# Substitutions in a nanobody directed at an Acidobacteriota cytochrome c domain protein

The starting design is a 125-residue nanobody (VHH) modelled against a cytochrome c domain-containing protein from Acidobacteriota.

Target sequence: MPALILLATAAAAQQRQPQRIGQALYRDNCVVCHDIDKPQSKKLGPGFYQLFKRDKMPLSSMKPNREYIKVRVKFGGPLMPAFRQWLSDAEIDTLIDYIQSK

Starting design: QVQLQESGGGLVQPGGSLRLSCAASGFTSSIDAMGWFRQAPGKEREFVAASLHAGYFTNYADSVKGRFTISTDNAKNTVYLQMNSLNSGDTAVYYCAAARKLGGSFLNPSGYDYWGQGTQVTVSS

Computed backbone of the complex, before any changes:
């Protein structure tokens, strides 16, 4: 019984580690301006609820596009800070994987 | 004062090629986006191609994908549009546009702050 429980928790932690990293990156850098779990957002930035299931992204009007989202994260915009000096490409990809999972 | 100057337009046969240039001057900071739009008589300006962050990201209207290529010369703040396999549907005035800080959609003319005067491209039928 204890060994089976330990094996299950280790497997679950291993499967969730990239999503945990993405969630933490979102919480530390994005959540103040972007809701992810609310169908309607009242924050300064557009909400990400089921972003990759939509026909069009907010503001840009293009279909969901990982490369474009990465551009906005790296370079920012008038009201959004640029993150290219603080987040690596791999961290940004992991963040986008998290957004895409919701 | 910011200025955009297009060049390279002209008359071309169907299937031919042209290369448009747009030189940007007077910018005191980097340019987030440069794009090409076109306007045929009686139509609204439509998106053709854009280069964001000196070519880090490029995008094309579906009608020109595979035939047109946008590129940049960052040292000269110049963007190019190579147009191949031209057909009569490509006849239009082509406008260069720039946004210092891109806040809106790069697909929409309203996302851009500066515009050139345009260059005519005519594809003879």
């Amino acid at each position: 019984m204890p060994a089976l429980i330990l094996l299950a928790t280790a497997a679950a932690a291993q499967q969730r580690q990239p999503q945990r990293i993405g969630q933490a990156l979102y919480r530390d850098n994005c959540v103040v301006c972007h809701d992810i779990d609310k169908p309607q957002s009242k924050k300064l930035g557009p909400g990400f609820y089921q972003l990759f299931k939509r026909d069009k992204m907010p503001l840009s009007s293009m279909k969901p596009n990982r490369e474009y989202i990465k551009v906005r994260v790296k370079f920012g915009g008038p009201l959004m800070p640029a993150f290219r000096q603080w987040l690596s490409d791999a961290e940004i990809d992991t963040l986008i994987d998290y957004i895409q999972s919701k | 004062q910011v200025q955009l100057q297009e060049s390279g337009g002209g008359l071309v046969q169907p299937g031919g090629s042209l290369r448009l240039s747009c030189a940007a001057s007077g910018f005191t900071s980097s340019i987030d986006a440069m794009g090409w739009f076109r306007q045929a008589p009686g139509k609204e300006r439509e998106f053709v191609a854009a280069s964001l962050h000196a070519g880090y990201f490029t995008n094309y209207a579906d009608s020109v994908k595979g035939r047109f290529t946008i590129s940049t010369d960052n040292a000269k703040n110049t963007v190019y549009l190579q147009m191949n396999s031209l057909n009569s549907g490509d006849t239009a005035v082509y406008y260069c546009a720039a946004a210092r800080k891109l806040g809106g959609s790069f697909l929409n003319p309203s996302g851009y702050d500066y515009w050139g005067q345009g260059t005519q491209v005519t594809v003879s039928s």

The nanobody sits on the target through two loops. In CDR2, L52, H53, Y56 and F57 cover a helical face formed by target E67, Y68, V71, K74 and F75. In CDR3, the L102 backbone hydrogen-bonds to target R72, while S105, F106 and L107 meet the target loop carrying S60 and M62, with F106 also reaching Y68. Numbering is sequential along each chain and follows no antibody scheme.

All structures and effects described here are computed predictions, not measurements. Each trial modifies the best design so far, called the incumbent, and is compared with it.

## Trial 1. F57V

Binder F57, in CDR2, lies against target E67, Y68 and V71. Predicted binding of the F57V variant is far weaker than that of the incumbent, which is retained. The variant cannot be placed reliably on the target. Valine is probably too short to cover a helical surface that the aromatic ring spans.

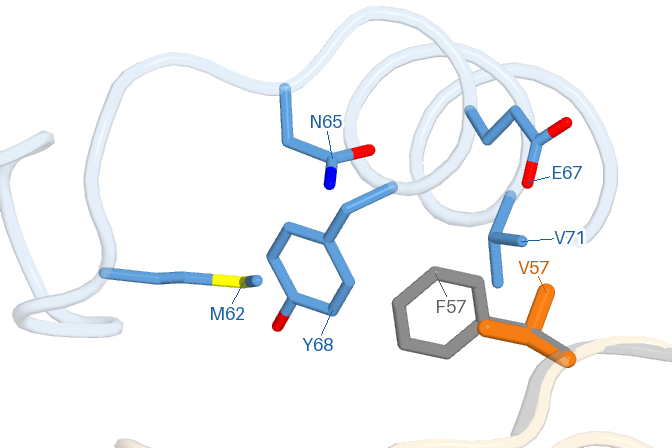
F57V laid onto the earlier design's pose near target E67, Y68 and V71, with the old side chain gray, the new one orange and target residues blue. In every panel, a dashed line is a polar contact in that particular model; the description keeps to bonds found in a majority of the models.

## Trial 2. L107E

Binder L107, in CDR3, rests on target M62. The modelled interface after L107E is about as stable as before, and the substitution is not kept. Glutamate hydrogen-bonds to target S60 and S61, while binder S105 loses its bond to the S60 backbone. The polar gains may simply offset the losses.

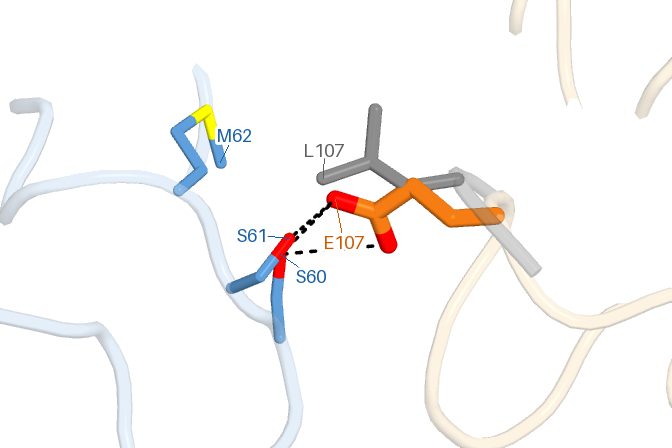
L107E beside target S60, S61 and M62.

## Trial 3. N59L

Binder N59, in CDR2, only grazes target M62. N59L is predicted to weaken binding greatly and is discarded. No dependable bound structure emerges, and so slight an original contact does not explain the loss. A polar side chain here may help support the nanobody's own loops.

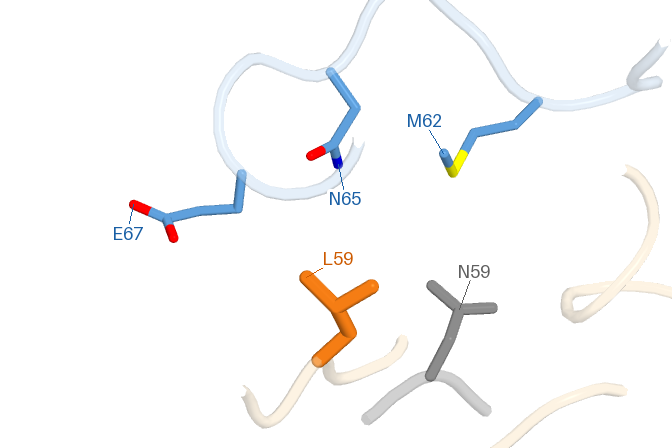
Binder substitution N59L near target M62, N65 and E67.

## Trial 4. S105G

Binder S105, in CDR3, touches target S60 and hydrogen-bonds to its backbone. The S105G variant has predicted binding on par with the incumbent's, so serine stays. Glycine forms a backbone-to-backbone hydrogen bond with target L59, which may compensate for the missing hydroxyl.

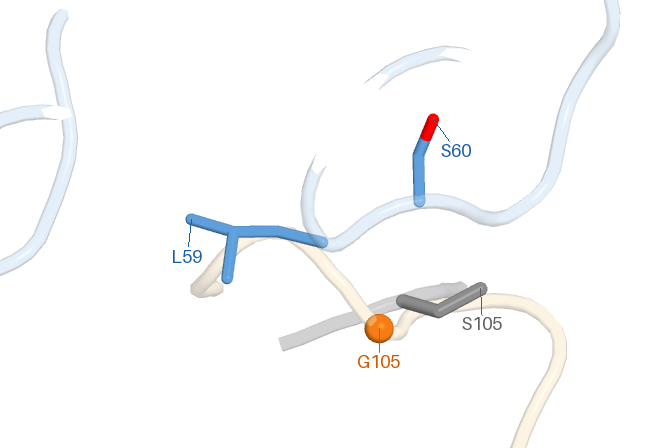
S105G beside target L59 and S60.

## Trial 5. H53W

Binder H53, in CDR2, contacts target F75. The interface after H53W is predicted to be much less stable, and histidine is retained. The variant's position on the target is uncertain. A plausible reading is that the larger indole does not fit the space occupied by the imidazole.

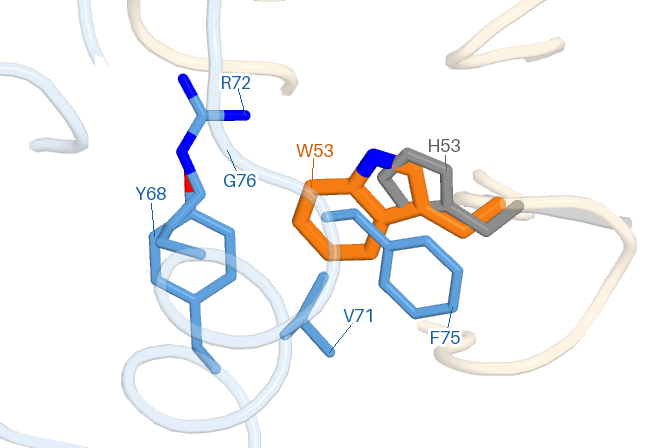
H53W laid onto the earlier design's pose, with target Y68, V71, R72 and F75.

## Trial 6. K101R + S105N

Both positions are in CDR3, where K101 has no consistent target contact and S105 bonds to the target S60 backbone. K101R + S105N strengthens predicted binding, and this variant becomes the incumbent.

R101 lies against target P78, whereas N105 merely brushes target L59 and S61. Binder F57 gains contact with target M62, and binder L107 with target S61. The loops may settle more closely onto the target, but neither substitution can be credited alone.

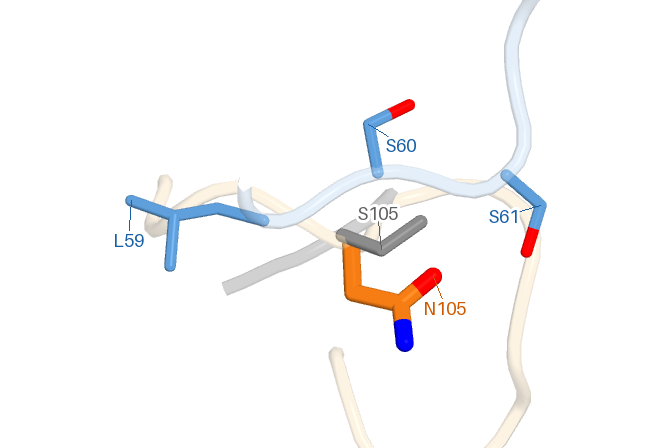
The S105N substitution beside target L59, S60 and S61.

## Trial 7. N105E

Binder N105 has only marginal contact with target L59 and S61. Predicted binding of the N105E variant is stronger than that of the incumbent, which it replaces.

E105 hydrogen-bonds to both the side chain and the backbone of target S61, and its own backbone pairs with that of target L59. Further hydrogen bonds join binder N108 to target S61 and the binder G104 backbone to target Y68. A carboxylate on a longer side chain seems well suited to the hydroxyl and backbone amide donors of this loop.

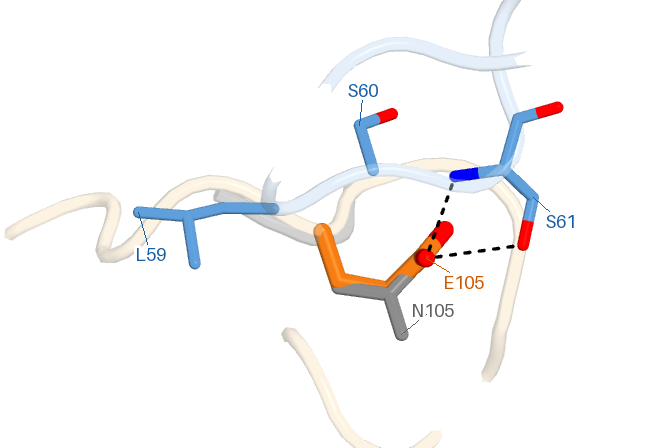
N105E with target L59, S60 and S61.

## Trial 8. E105I

Binder E105 holds target L59 and S61 through hydrogen bonds. The computed interface after E105I is far less stable, so glutamate stays. Isoleucine leans on target L59 but makes none of those bonds, and the link from binder N108 to target S61 also disappears. Hydrophobic contact appears a poor exchange for this polar network.

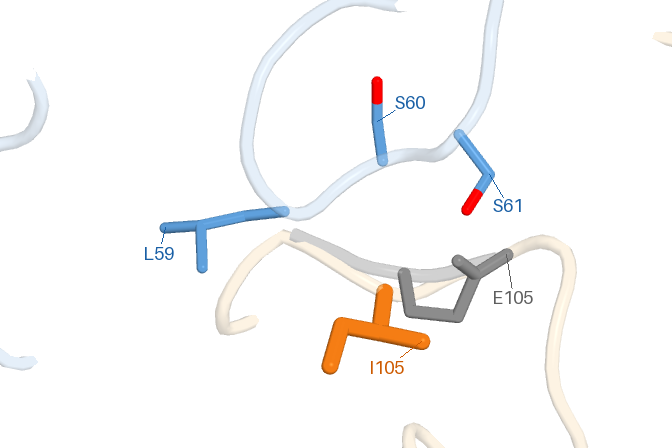
E105I with target L59, S60 and S61.

## Trial 9. Y56S

In the incumbent, CDR2 residue Y56 lies against target K74 and F75. Y56S leaves predicted binding essentially as it is and is not adopted. Serine still touches F75, and the binder G103 backbone gains a hydrogen bond to target R72. The tyrosine ring seems dispensable, although the new bond could mask a cost.

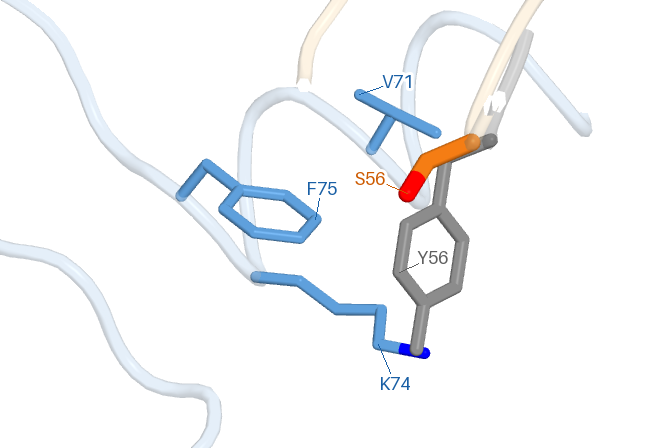
Y56S near target V71, K74 and F75.

## Trial 10. L102I

Binder L102, in CDR3, rests against target R72 and hydrogen-bonds to it through the backbone. The L102I variant is predicted to bind more weakly than the incumbent and is set aside.

The backbone bond survives and binder H53 gains a hydrogen bond to R72, but the side-chain packing at 102 is lost. Binder L52 also leaves target Y68, and binder E105 loses its bonds to the backbone of target L59 and S61. Branching next to the backbone may shift CDR3 enough to disturb these more distant contacts.

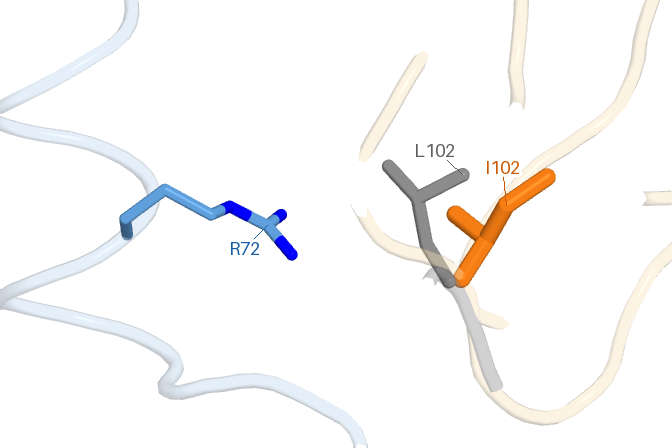
L102I beside target R72.

## Trial 11. G104W

Binder G104, in CDR3, contributes only a backbone hydrogen bond to target Y68. The interface after G104W is predicted to be more stable, and the variant becomes the incumbent.

Tryptophan nestles among target L59, R72, G77, P78 and M80, while its backbone bonds to Y68 and R72. The binder G103 backbone takes over from that of L102 in bonding to R72, and binder E105 loses its backbone pairing with target L59. The indole probably fills a largely nonpolar recess that glycine leaves empty, outweighing the lost bonds.

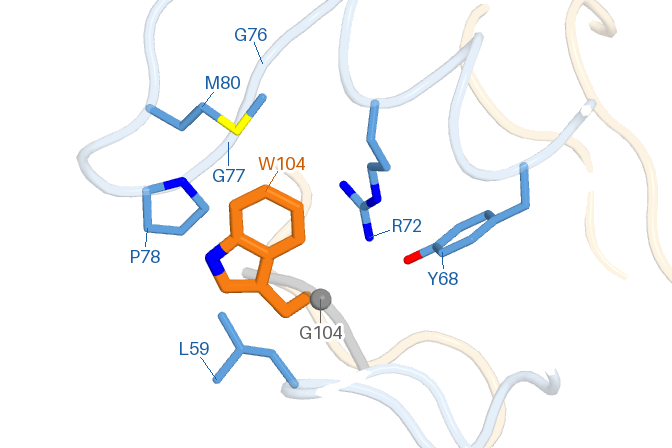
G104W among target L59, Y68, R72, G77, P78 and M80.

## Trial 12. E105Y

Binder E105 now hydrogen-bonds to the side chain and backbone of target S61. E105Y weakens predicted binding and is not kept. Tyrosine lies on target L59 without bonding to S61. Binder N59, W104 and L107 respectively lose their contact with target M62, backbone bond to Y68 and contact with S61. As with isoleucine, a bulky group against target L59 seems unable to replace the carboxylate.

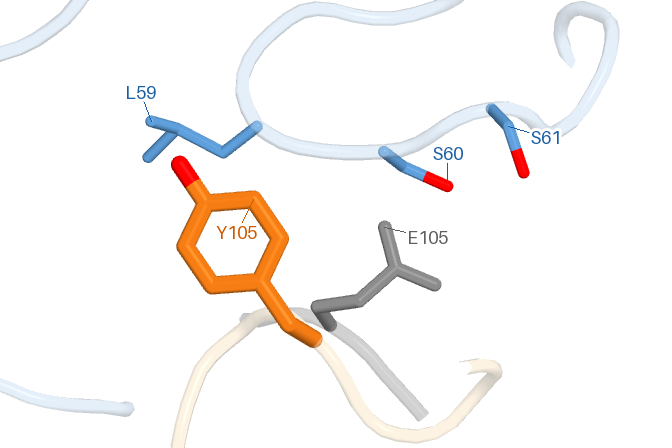
E105Y with target L59, S60 and S61.

## Trial 13. L52A

Binder L52, in CDR2, contacts target Y68. Modelled binding of the L52A variant is weaker than that of the incumbent, so leucine remains.

Alanine makes no persistent target contact. Binder F57 loses target E67, the W104 backbone loses its bond to Y68, and E105 loses its bond to the S61 backbone, although the L102 backbone regains R72. Leucine may brace Y68, which both loops contact.

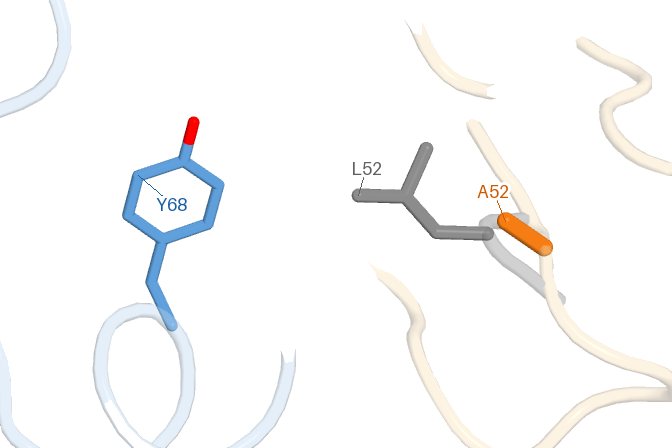
L52A beside target Y68.

## Trial 14. H53R

Binder H53 now contacts both V71 and F75 of the target. The predicted interface after H53R is much less stable, and the substitution is dropped. Arginine keeps both contacts but brings a positive charge close to target R84, and binder N59 loses target M62. Repulsion may contribute, though the tryptophan result suggests that size matters here too.

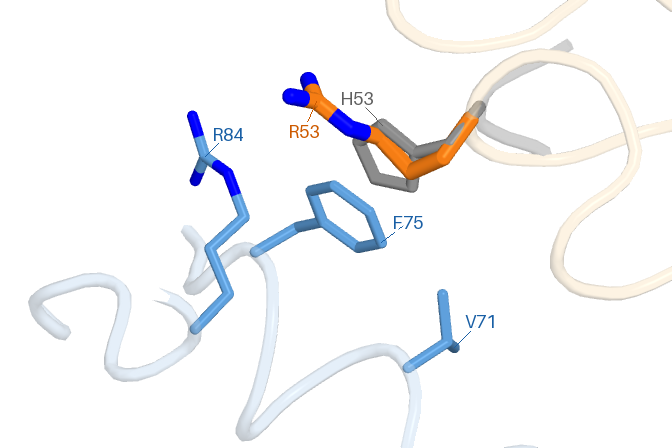
H53R with target V71, F75 and R84.

## Trial 15. H53L + E105A

Binder H53 lies against target V71 and F75, and binder E105 bonds to target S61. H53L + E105A is predicted to weaken binding sharply, and neither change is carried forward.

L53 retains only F75, and A105 just skims target L59. Binder Y56 trades packing against target K74 for a hydrogen bond, and the W104 backbone releases target Y68. Both substitutions remove contacts, so their shares of the loss cannot be separated.

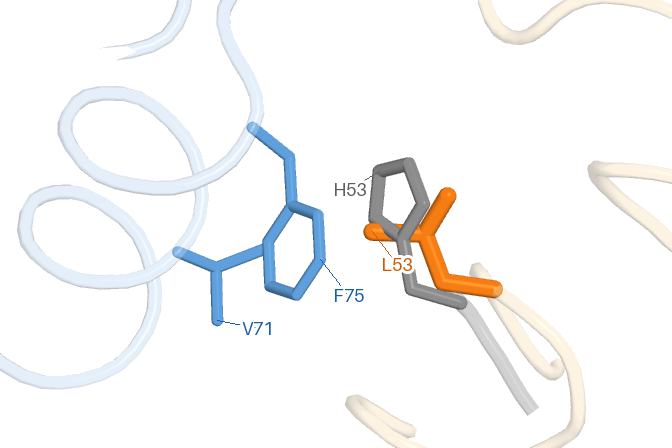
The H53L substitution near target V71 and F75.

## Trial 16. N59H + F106W

Binder N59, in CDR2, touches target M62, and F106, in CDR3, lies against target M62 and Y68. Predicted binding of the N59H + F106W variant matches that of the incumbent, which stays in place.

Both new residues preserve these contacts, and W106 adds a hydrogen bond to Y68. However, the W104 backbone bond to Y68 and both E105 bonds to S61 are lost. Gains and losses may cancel, and neither substitution is tested alone.

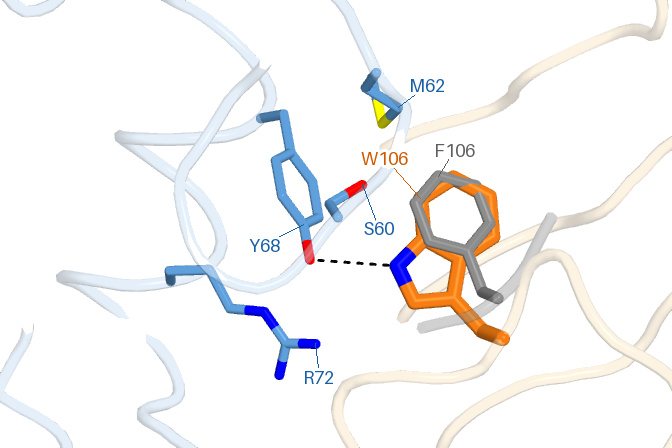
The F106W substitution with target S60, M62, Y68 and R72.

## The final design

The best design overall is the trial 11 variant, which differs from the start by K101R + G104W + S105E. Its predicted binding is far stronger than that of the starting design, and its interface is modelled with moderate confidence.

Final design: QVQLQESGGGLVQPGGSLRLSCAASGFTSSIDAMGWFRQAPGKEREFVAASLHAGYFTNYADSVKGRFTISTDNAKNTVYLQMNSLNSGDTAVYYCAAARRLGWEFLNPSGYDYWGQGTQVTVSS

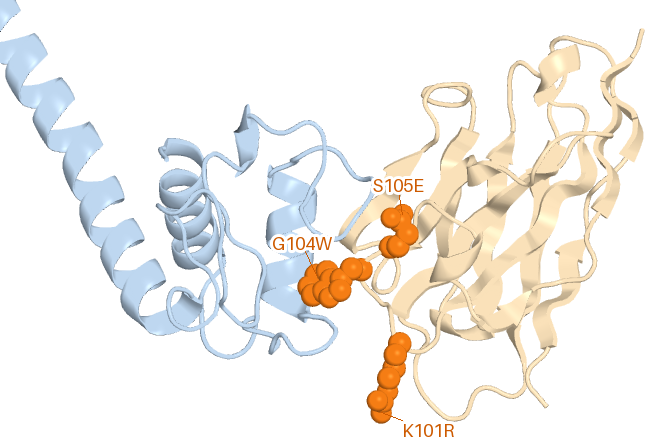
The final complex, with the target pale blue, the binder pale orange and side chains that differ from the start as orange spheres.

## What the target favors

In CDR3, the predictions favor tryptophan at binder position 104, among target L59, R72, G77, P78 and M80, and glutamate at 105, facing target S61. They also favor leucine over isoleucine at 102, against target R72, and accommodate an aromatic ring at 106, against target M62 and Y68. R101 is carried along without isolated evidence of benefit or a steady contact in the final model.

In CDR2, the predictions favor leucine at 52, compact histidine at 53 and phenylalanine at 57, together covering target Y68, V71 and F75. Polar residues appear acceptable at binder position 59, while positions 56 and 107 each tolerate the one replacement tried. They argue against shortening 52 or 57, enlarging 53 or giving it a positive charge near target R84, placing leucine at binder position 59, and putting bulky hydrophobic groups at 105.